# Mutating a minibinder against a Nanoarchaeota PUA domain-containing protein

The target was a PUA domain-containing protein from Nanoarchaeota.

Target sequence: MELSIVKGILNYQFGDNIGDKIIEKYKEKIKIEKSKKTGRIRRIYIDDKLFGTIEPTTGFIILTFYGGLIVKELLKFPKYRIVVKDEAVKFIKEGKSVFNKFVDNLDENILPKDIVLIVDKNDNLLAIGESLLSGKEIKDFKIGVAAKVKNV

Starting minibinder: SDDEEDEELDREFERELDEVLRELRTNDEERKREFKREMMRLFRELLKAKKRSEEEAERVVDRMFKALFRKYGPPEYRPALYRLFGVVGKL

Predicted starting complex, target first:
């Protein structure tokens, strides 16, 4: 039953049947840890590596870098991407925030609080982020913070 | 007992569902009532299905997500994921 919940969250969070695809590909390799205090799903492991954690305020899975690689492979570019300019790549790998001025391209359908894939111009994953603005706001605004980095 | 535990989970799910509906910006009260009836029916079906088999419980969970997507798919309902499926995850 936990697998069906994680599947449903991933399908809702990322679309493109991402939950179905992940369950089909990794099924028996997926392990789910519940909180001892609340009984709620807390951590998801694939192949004994942390894939992501449940964010209590959104119910979304905050991906690790490893989880981000898995999801990125299954999501057609530019879905859930924020593409940064070359001059920002090093700072993003260090965990610094993504400022609007460094965004080169993106998925315009991103909404605030979405978990996003911060990538370079070649679609190589740099970090997992949380969007602070919609994709349209990021595109339109010269000044602002597009996303904060959650995992590298 | 199982019956007392199920009644407690039923009340908890209903409280969380009421919170979800209160947070929605729509004023379509008939749509909200219809969705509440559907989700409560599905949750009670889930409690019964869990006693029969894990496979049946999984199919009911899938239907609960489909109902959420169909009625309230827009991303502004994201807090609902934690509220509703947090209770489901206790089963």

All structures and binding outcomes here were computed predictions, with nothing measured experimentally.

## Y77V/F85Y

Both mutations fell in binder helix 4, where Tyr77 had no steady target contact and Phe85 only grazed target Ile5. The variant was expected to be a weaker binder than the starting design, which remained the current lead. No reliable pose emerged, and the sparse original contacts did not explain the loss.

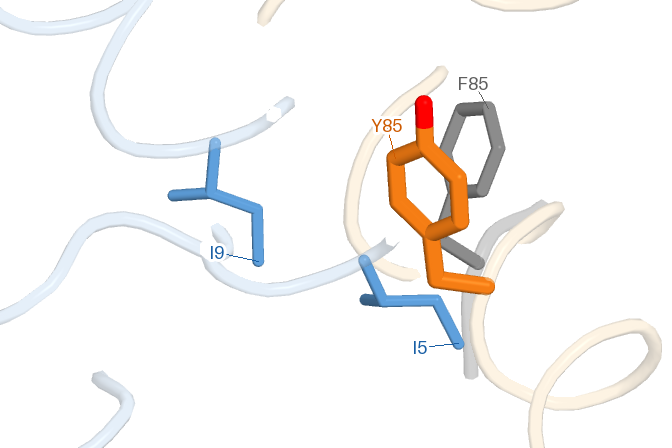
F85Y near target Ile5 and Ile9, with the old side chain gray, the new one orange and target residues blue. In every panel, a dashed line is a polar contact in that particular model; some don't hold up in repeat predictions, and the text doesn't count them.

## F65H

Binder Phe65, in helix 3, lay against Ile5, Gly8 and Ile9 of a target helix. Histidine was predicted to be severely damaging, and the binder could not be placed with confidence. Glycine leaves a hollow in a helix surface, and this one, flanked by isoleucines, probably suited a phenyl ring better than a smaller, polar imidazole.

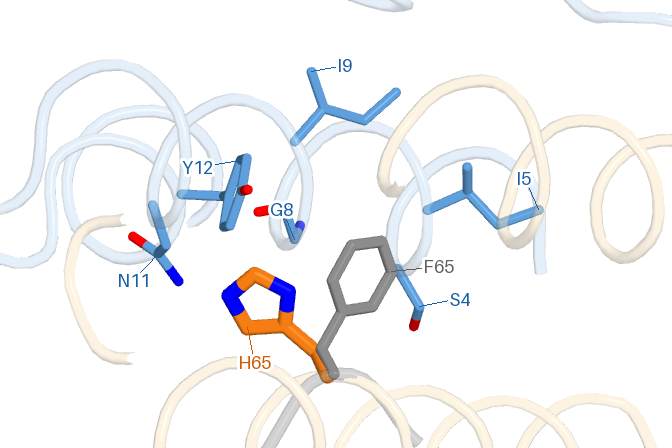
F65H beside target Ile5, Gly8, Ile9 and Tyr12.

## F65P

Proline next replaced the same ring over target Ile5, Gly8 and Ile9. By the score, this variant was far inferior to the current lead, and its pose was uncertain. Like histidine, proline gave up a large hydrophobic surface, and it may also have distorted helix 3.

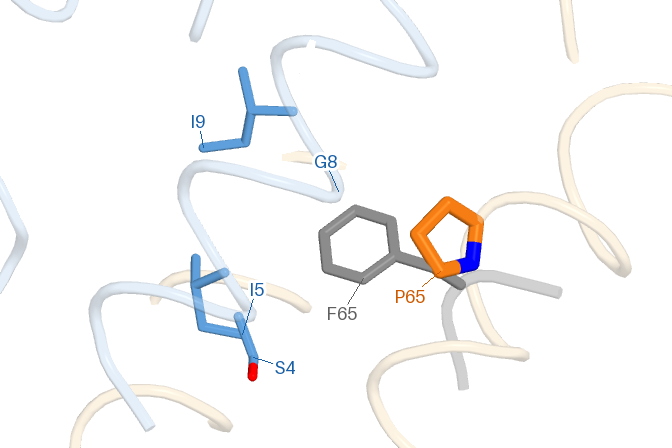
F65P with target Ser4, Ile5, Gly8 and Ile9.

## Y82I

Tyr82, in binder helix 4, rested on target Gly59. The isoleucine variant was expected to be a much stronger binder and became the current lead. Ile82 reached target Ile9, Tyr12, Gly59 and Phe60, while binder Pro74 and the backbone of binder Tyr77 also engaged target Tyr12. A fully nonpolar side chain probably settled more easily between the target's helix and strand than one carrying a hydroxyl.

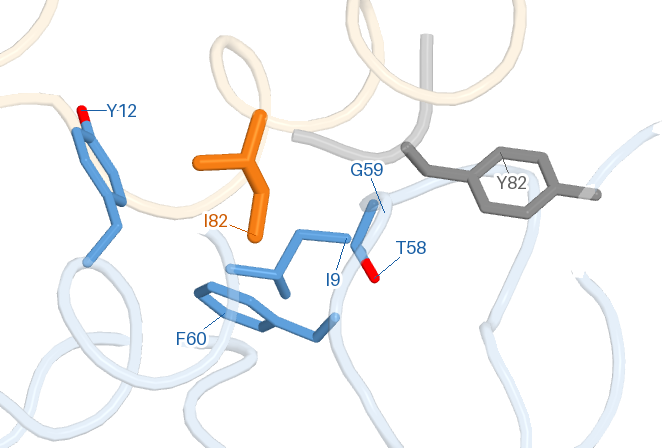
Y82I among target Ile9, Tyr12, Gly59 and Phe60, with the old binder overlaid on the new pose.

## A57G/V61T

In binder helix 3, Ala57 brushed target Met1, and Val61 sat against target Met1, Ser4 and Ile5. The pair was predicted to be highly damaging and was dropped. There was no dependable pose to inspect. Threonine may have brought unwelcome polarity to a snug contact, or glycine may have loosened the helix.

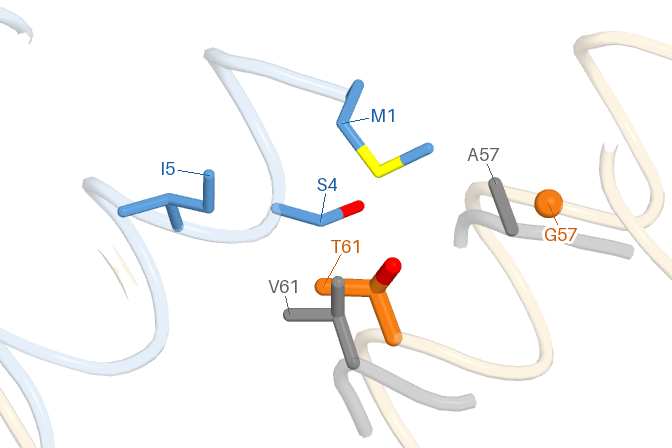
V61T and A57G near target Met1, Ser4 and Ile5.

## A80T/G89Y

Along binder helix 4, Ala80 lightly touched target Thr58, and the Gly89 backbone hydrogen-bonded to target Lys34. This variant scored as far inferior to the current lead. Thr80 had no steady contact, whereas Tyr89 met target Ile5, Ile9, Arg40, Ile41 and Ile54. Elsewhere, binder Pro74, Arg78 and Lys90 lost their respective contacts with target Tyr12, Leu111 and Gly39. Fitting the new ring may have shifted the binder at a cost its added contacts could not repay.

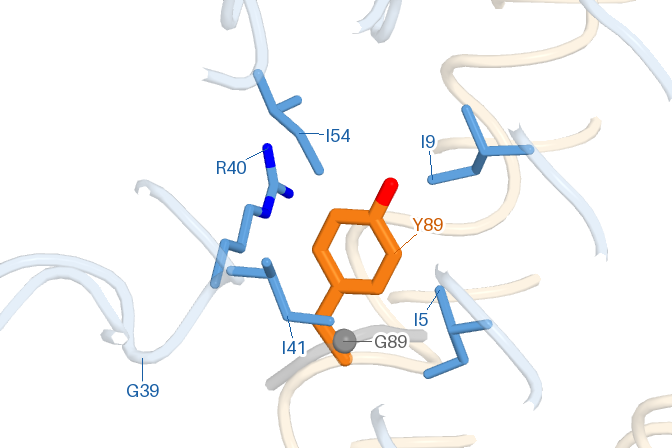
G89Y among target Ile5, Ile9, Arg40, Ile41 and Ile54.

## K50Y/A57I

Lys50, in binder helix 2, made no lasting target contact, and Ala57, in helix 3, just reached target Met1. A much weaker binder was expected from these mutations, so the current lead stayed. The complex could not be modelled confidently. Isoleucine perhaps crowded a site suited to alanine, though its effect was not isolated.

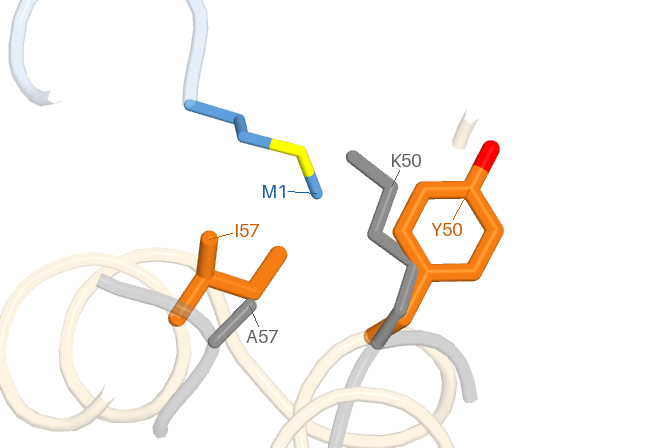
A57I and K50Y with target Met1.

## L46T/E58I

Binder Leu46, in helix 2, skimmed target Met1, while Glu58, in helix 3, leaned on that methionine and hydrogen-bonded to its backbone. Together the mutations were predicted to be very damaging, and they yielded no trustworthy pose. An isoleucine side chain cannot hydrogen-bond, and both new residues are beta-branched and less suited to helices, so either could have contributed.

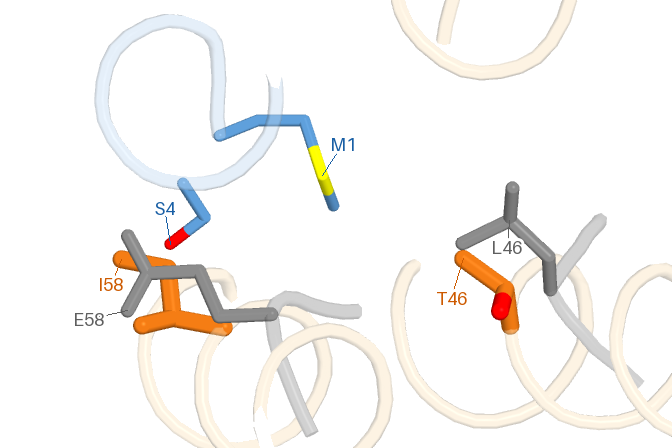
E58I and L46T near target Met1 and Ser4.

## L9F/R78K

Leu9, in binder helix 1, had no steady target partner. Arg78, in helix 4, touched target Tyr12, Phe60 and Leu111, hydrogen-bonded to target Tyr80 and formed a salt bridge with target Asp114. The variant was superior by the score and took over as the current lead.

Lys78 kept both polar interactions and the aromatic neighbours, but traded target Leu111 for Gln13, including a hydrogen bond to its backbone. Binder Phe9 made no steady contact. Lysine's compact charged tip may have suited the end of the target helix, although an indirect effect of L9F remained possible.

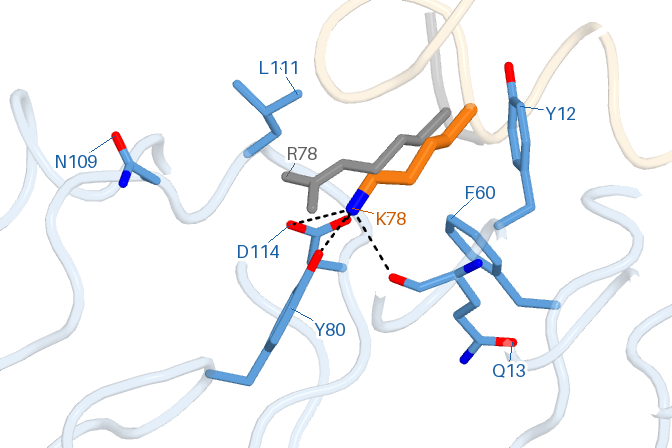
R78K with target Tyr12, Gln13, Phe60, Tyr80, Leu111 and Asp114.

## P79A

Pro79, early in binder helix 4, lay against target Phe60. With alanine there, the design was expected to be a far weaker binder than the current lead. Ala79 touched target Thr58 and Phe60, but binder Tyr72 and Pro74 lost their hold on target Tyr12. Proline's rigidity may have helped position the preceding loop.

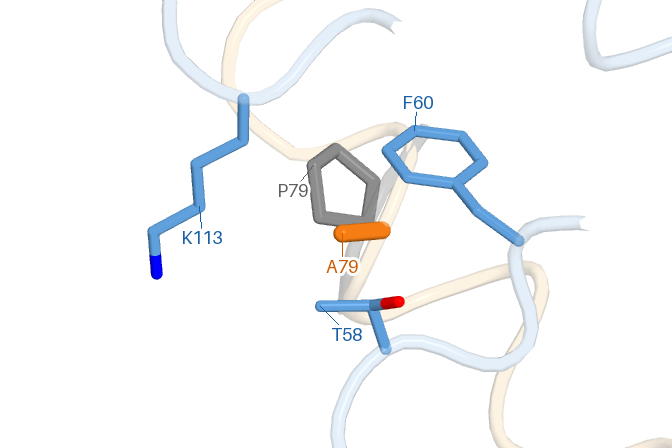
P79A near target Thr58, Phe60 and Lys113.

## F69Q/P79A

Binder Phe69, in helix 3, contacted target Asn11 and Tyr12, and binder Pro79 touched target Phe60. Replacing both gave a far inferior score. Gln69 retained only target Tyr12, Ala79 had no stable contact, and binder Ile82 came away from target Ile9 and Tyr12. The hydrophobic centre apparently loosened, but P79A had already fared badly alone, leaving glutamine's share unclear.

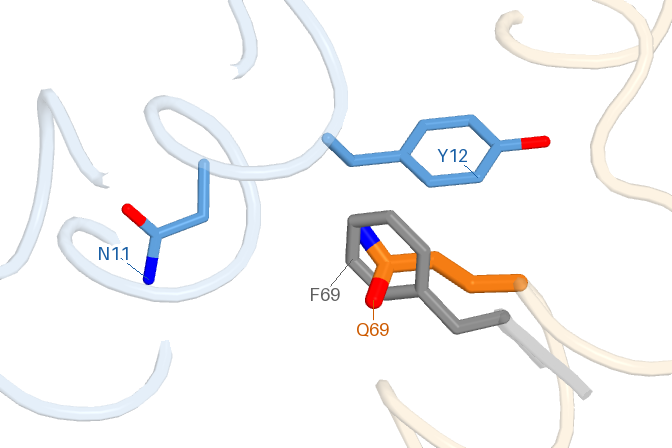
F69Q beside target Asn11 and Tyr12.

## P74D/I82F

Binder Pro74, in the loop before helix 4, touched target Tyr12, while Ile82 spanned target Ile9, Tyr12, Gly59 and Phe60. The combination was predicted to be advantageous and became the current lead.

Phe82 kept those partners and added target Gln13, while Asp74 had no steady contact. Binder Phe65 gained target Tyr12, although binder Glu12 lost a salt bridge with target Arg40. Phenylalanine plausibly filled the site more fully without the original tyrosine's hydroxyl, but neither mutation was tested alone.

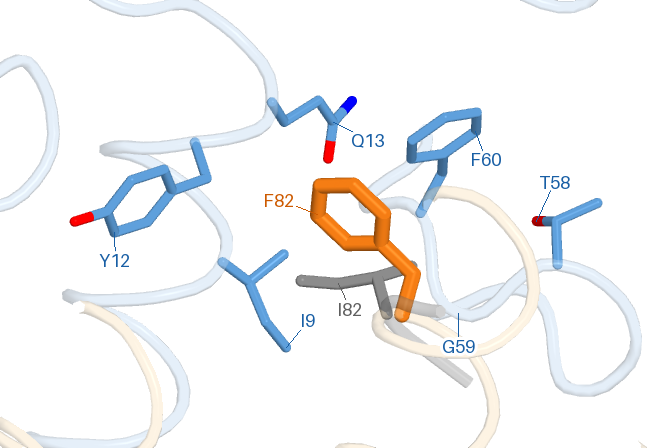
I82F among target Ile9, Tyr12, Gln13, Gly59 and Phe60.

## L91V

The binder's C-terminal Leu91 touched target Met1 and made a backbone hydrogen bond to target Lys34. Valine was predicted to be tolerated, with essentially no change, and the current lead kept leucine. Val91 held the methionine contact but lost the hydrogen bond, suggesting that this terminal bond mattered little.

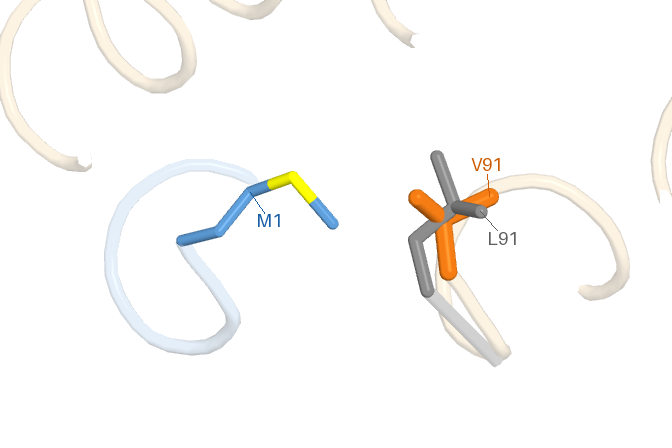
L91V next to target Met1.

## V61M

Val61, in binder helix 3, nestled against target Met1, Ser4 and Ile5. Methionine made the design far inferior by the score, with no convincing pose. The longer side chain probably did not fit. Together with the earlier threonine-containing variant, this hinted at a need for something both compact and nonpolar.

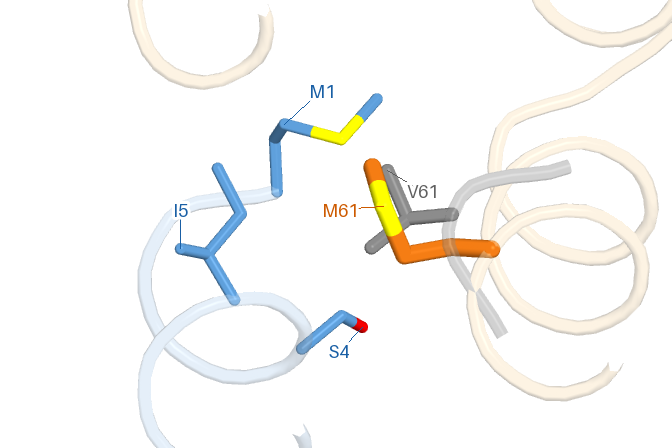
V61M with target Met1, Ser4 and Ile5.

## G89D

Gly89, late in binder helix 4, bonded through its backbone to target Lys34. Aspartate was predicted to be strongly damaging, and the binder's placement became uncertain. Nearby target Lys34 and Arg40 might seem to invite an acid, but both this and the tyrosine-containing variant suggested little room for a side chain.

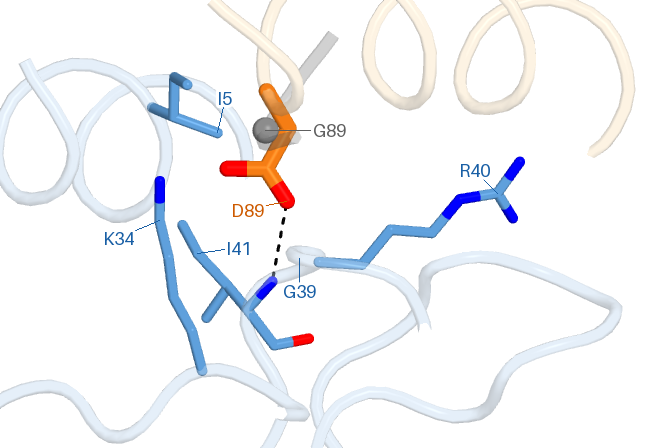
G89D near target Ile5, Lys34, Gly39, Arg40 and Ile41.

## F69Y/R83K

Binder Phe69 rested on target Tyr12, while Arg83, in helix 4, made glancing contact with target Pro56 through Gly59. This variant was expected to be a much weaker binder and was not kept. Tyr69 touched target Asn11 and Tyr12 and hydrogen-bonded to the target Gly8 backbone, and Lys83 met target Thr57. Binder Lys78 regained target Tyr12 and Asp114, but binder Phe65 lost that tyrosine. The added hydroxyl may have disturbed the aromatic packing, though these mixed changes gave no clear explanation.

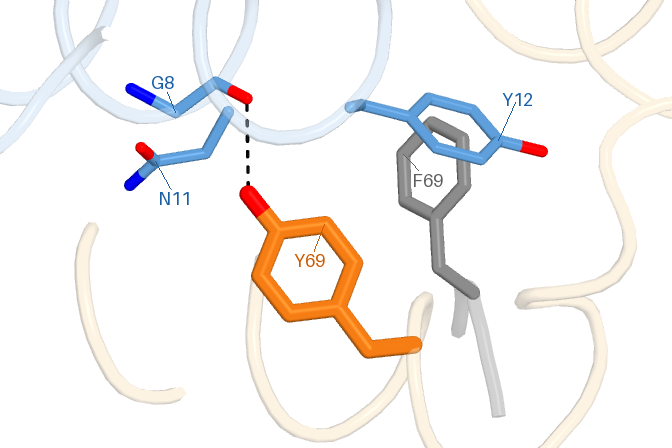
F69Y beside target Gly8, Asn11 and Tyr12.

## L9F/P74D/R78K/Y82F

The best design overall carried these mutations relative to the start and was expected to be a far stronger binder, with a confidently modelled interface.

Final sequence: SDDEEDEEFDREFERELDEVLRELRTNDEERKREFKREMMRLFRELLKAKKRSEEEAERVVDRMFKALFRKYGDPEYKPALFRLFGVVGKL

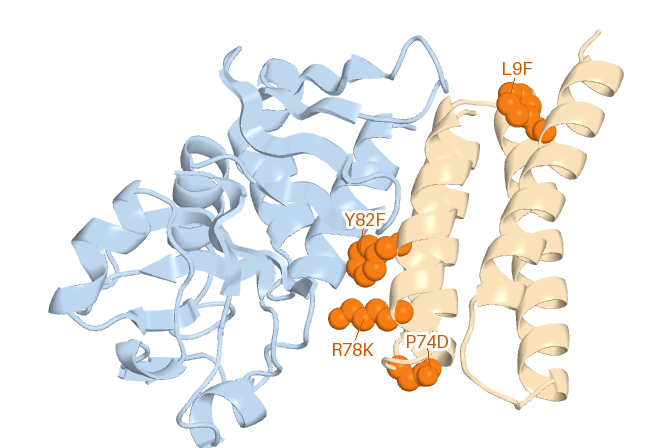
The final complex, with the target pale blue, the binder pale orange and side chains differing from the start as orange spheres.

The predictions favored hydrophobic coverage of the target's N-terminal helix and neighbouring Gly59 and Phe60. On the binder, that meant compact Val61 against target Met1, Ser4 and Ile5, Phe65 over target Gly8, Phe69 on target Tyr12, and isoleucine or phenylalanine at position 82. Y82I was the only gain traceable to a single mutation.

Around that centre, they favored keeping binder Pro79 and Gly89. The best design also retained binder Leu46, Glu54 and Ala57 around target Met1, Glu58 against target Ser4, and Asp62 paired with target Lys7. Binder Lys78 arrived in a favorable pair but had no steady contact in the final model, and position 91 accepted leucine or valine.

The changes to avoid, by these predictions, were histidine or proline at binder position 65, extra length at 61, a side chain at 89 and, less certainly, polar groups at 61, 69 or 82. Added contacts or hydrogen bonds were not enough when existing packing was lost along the way.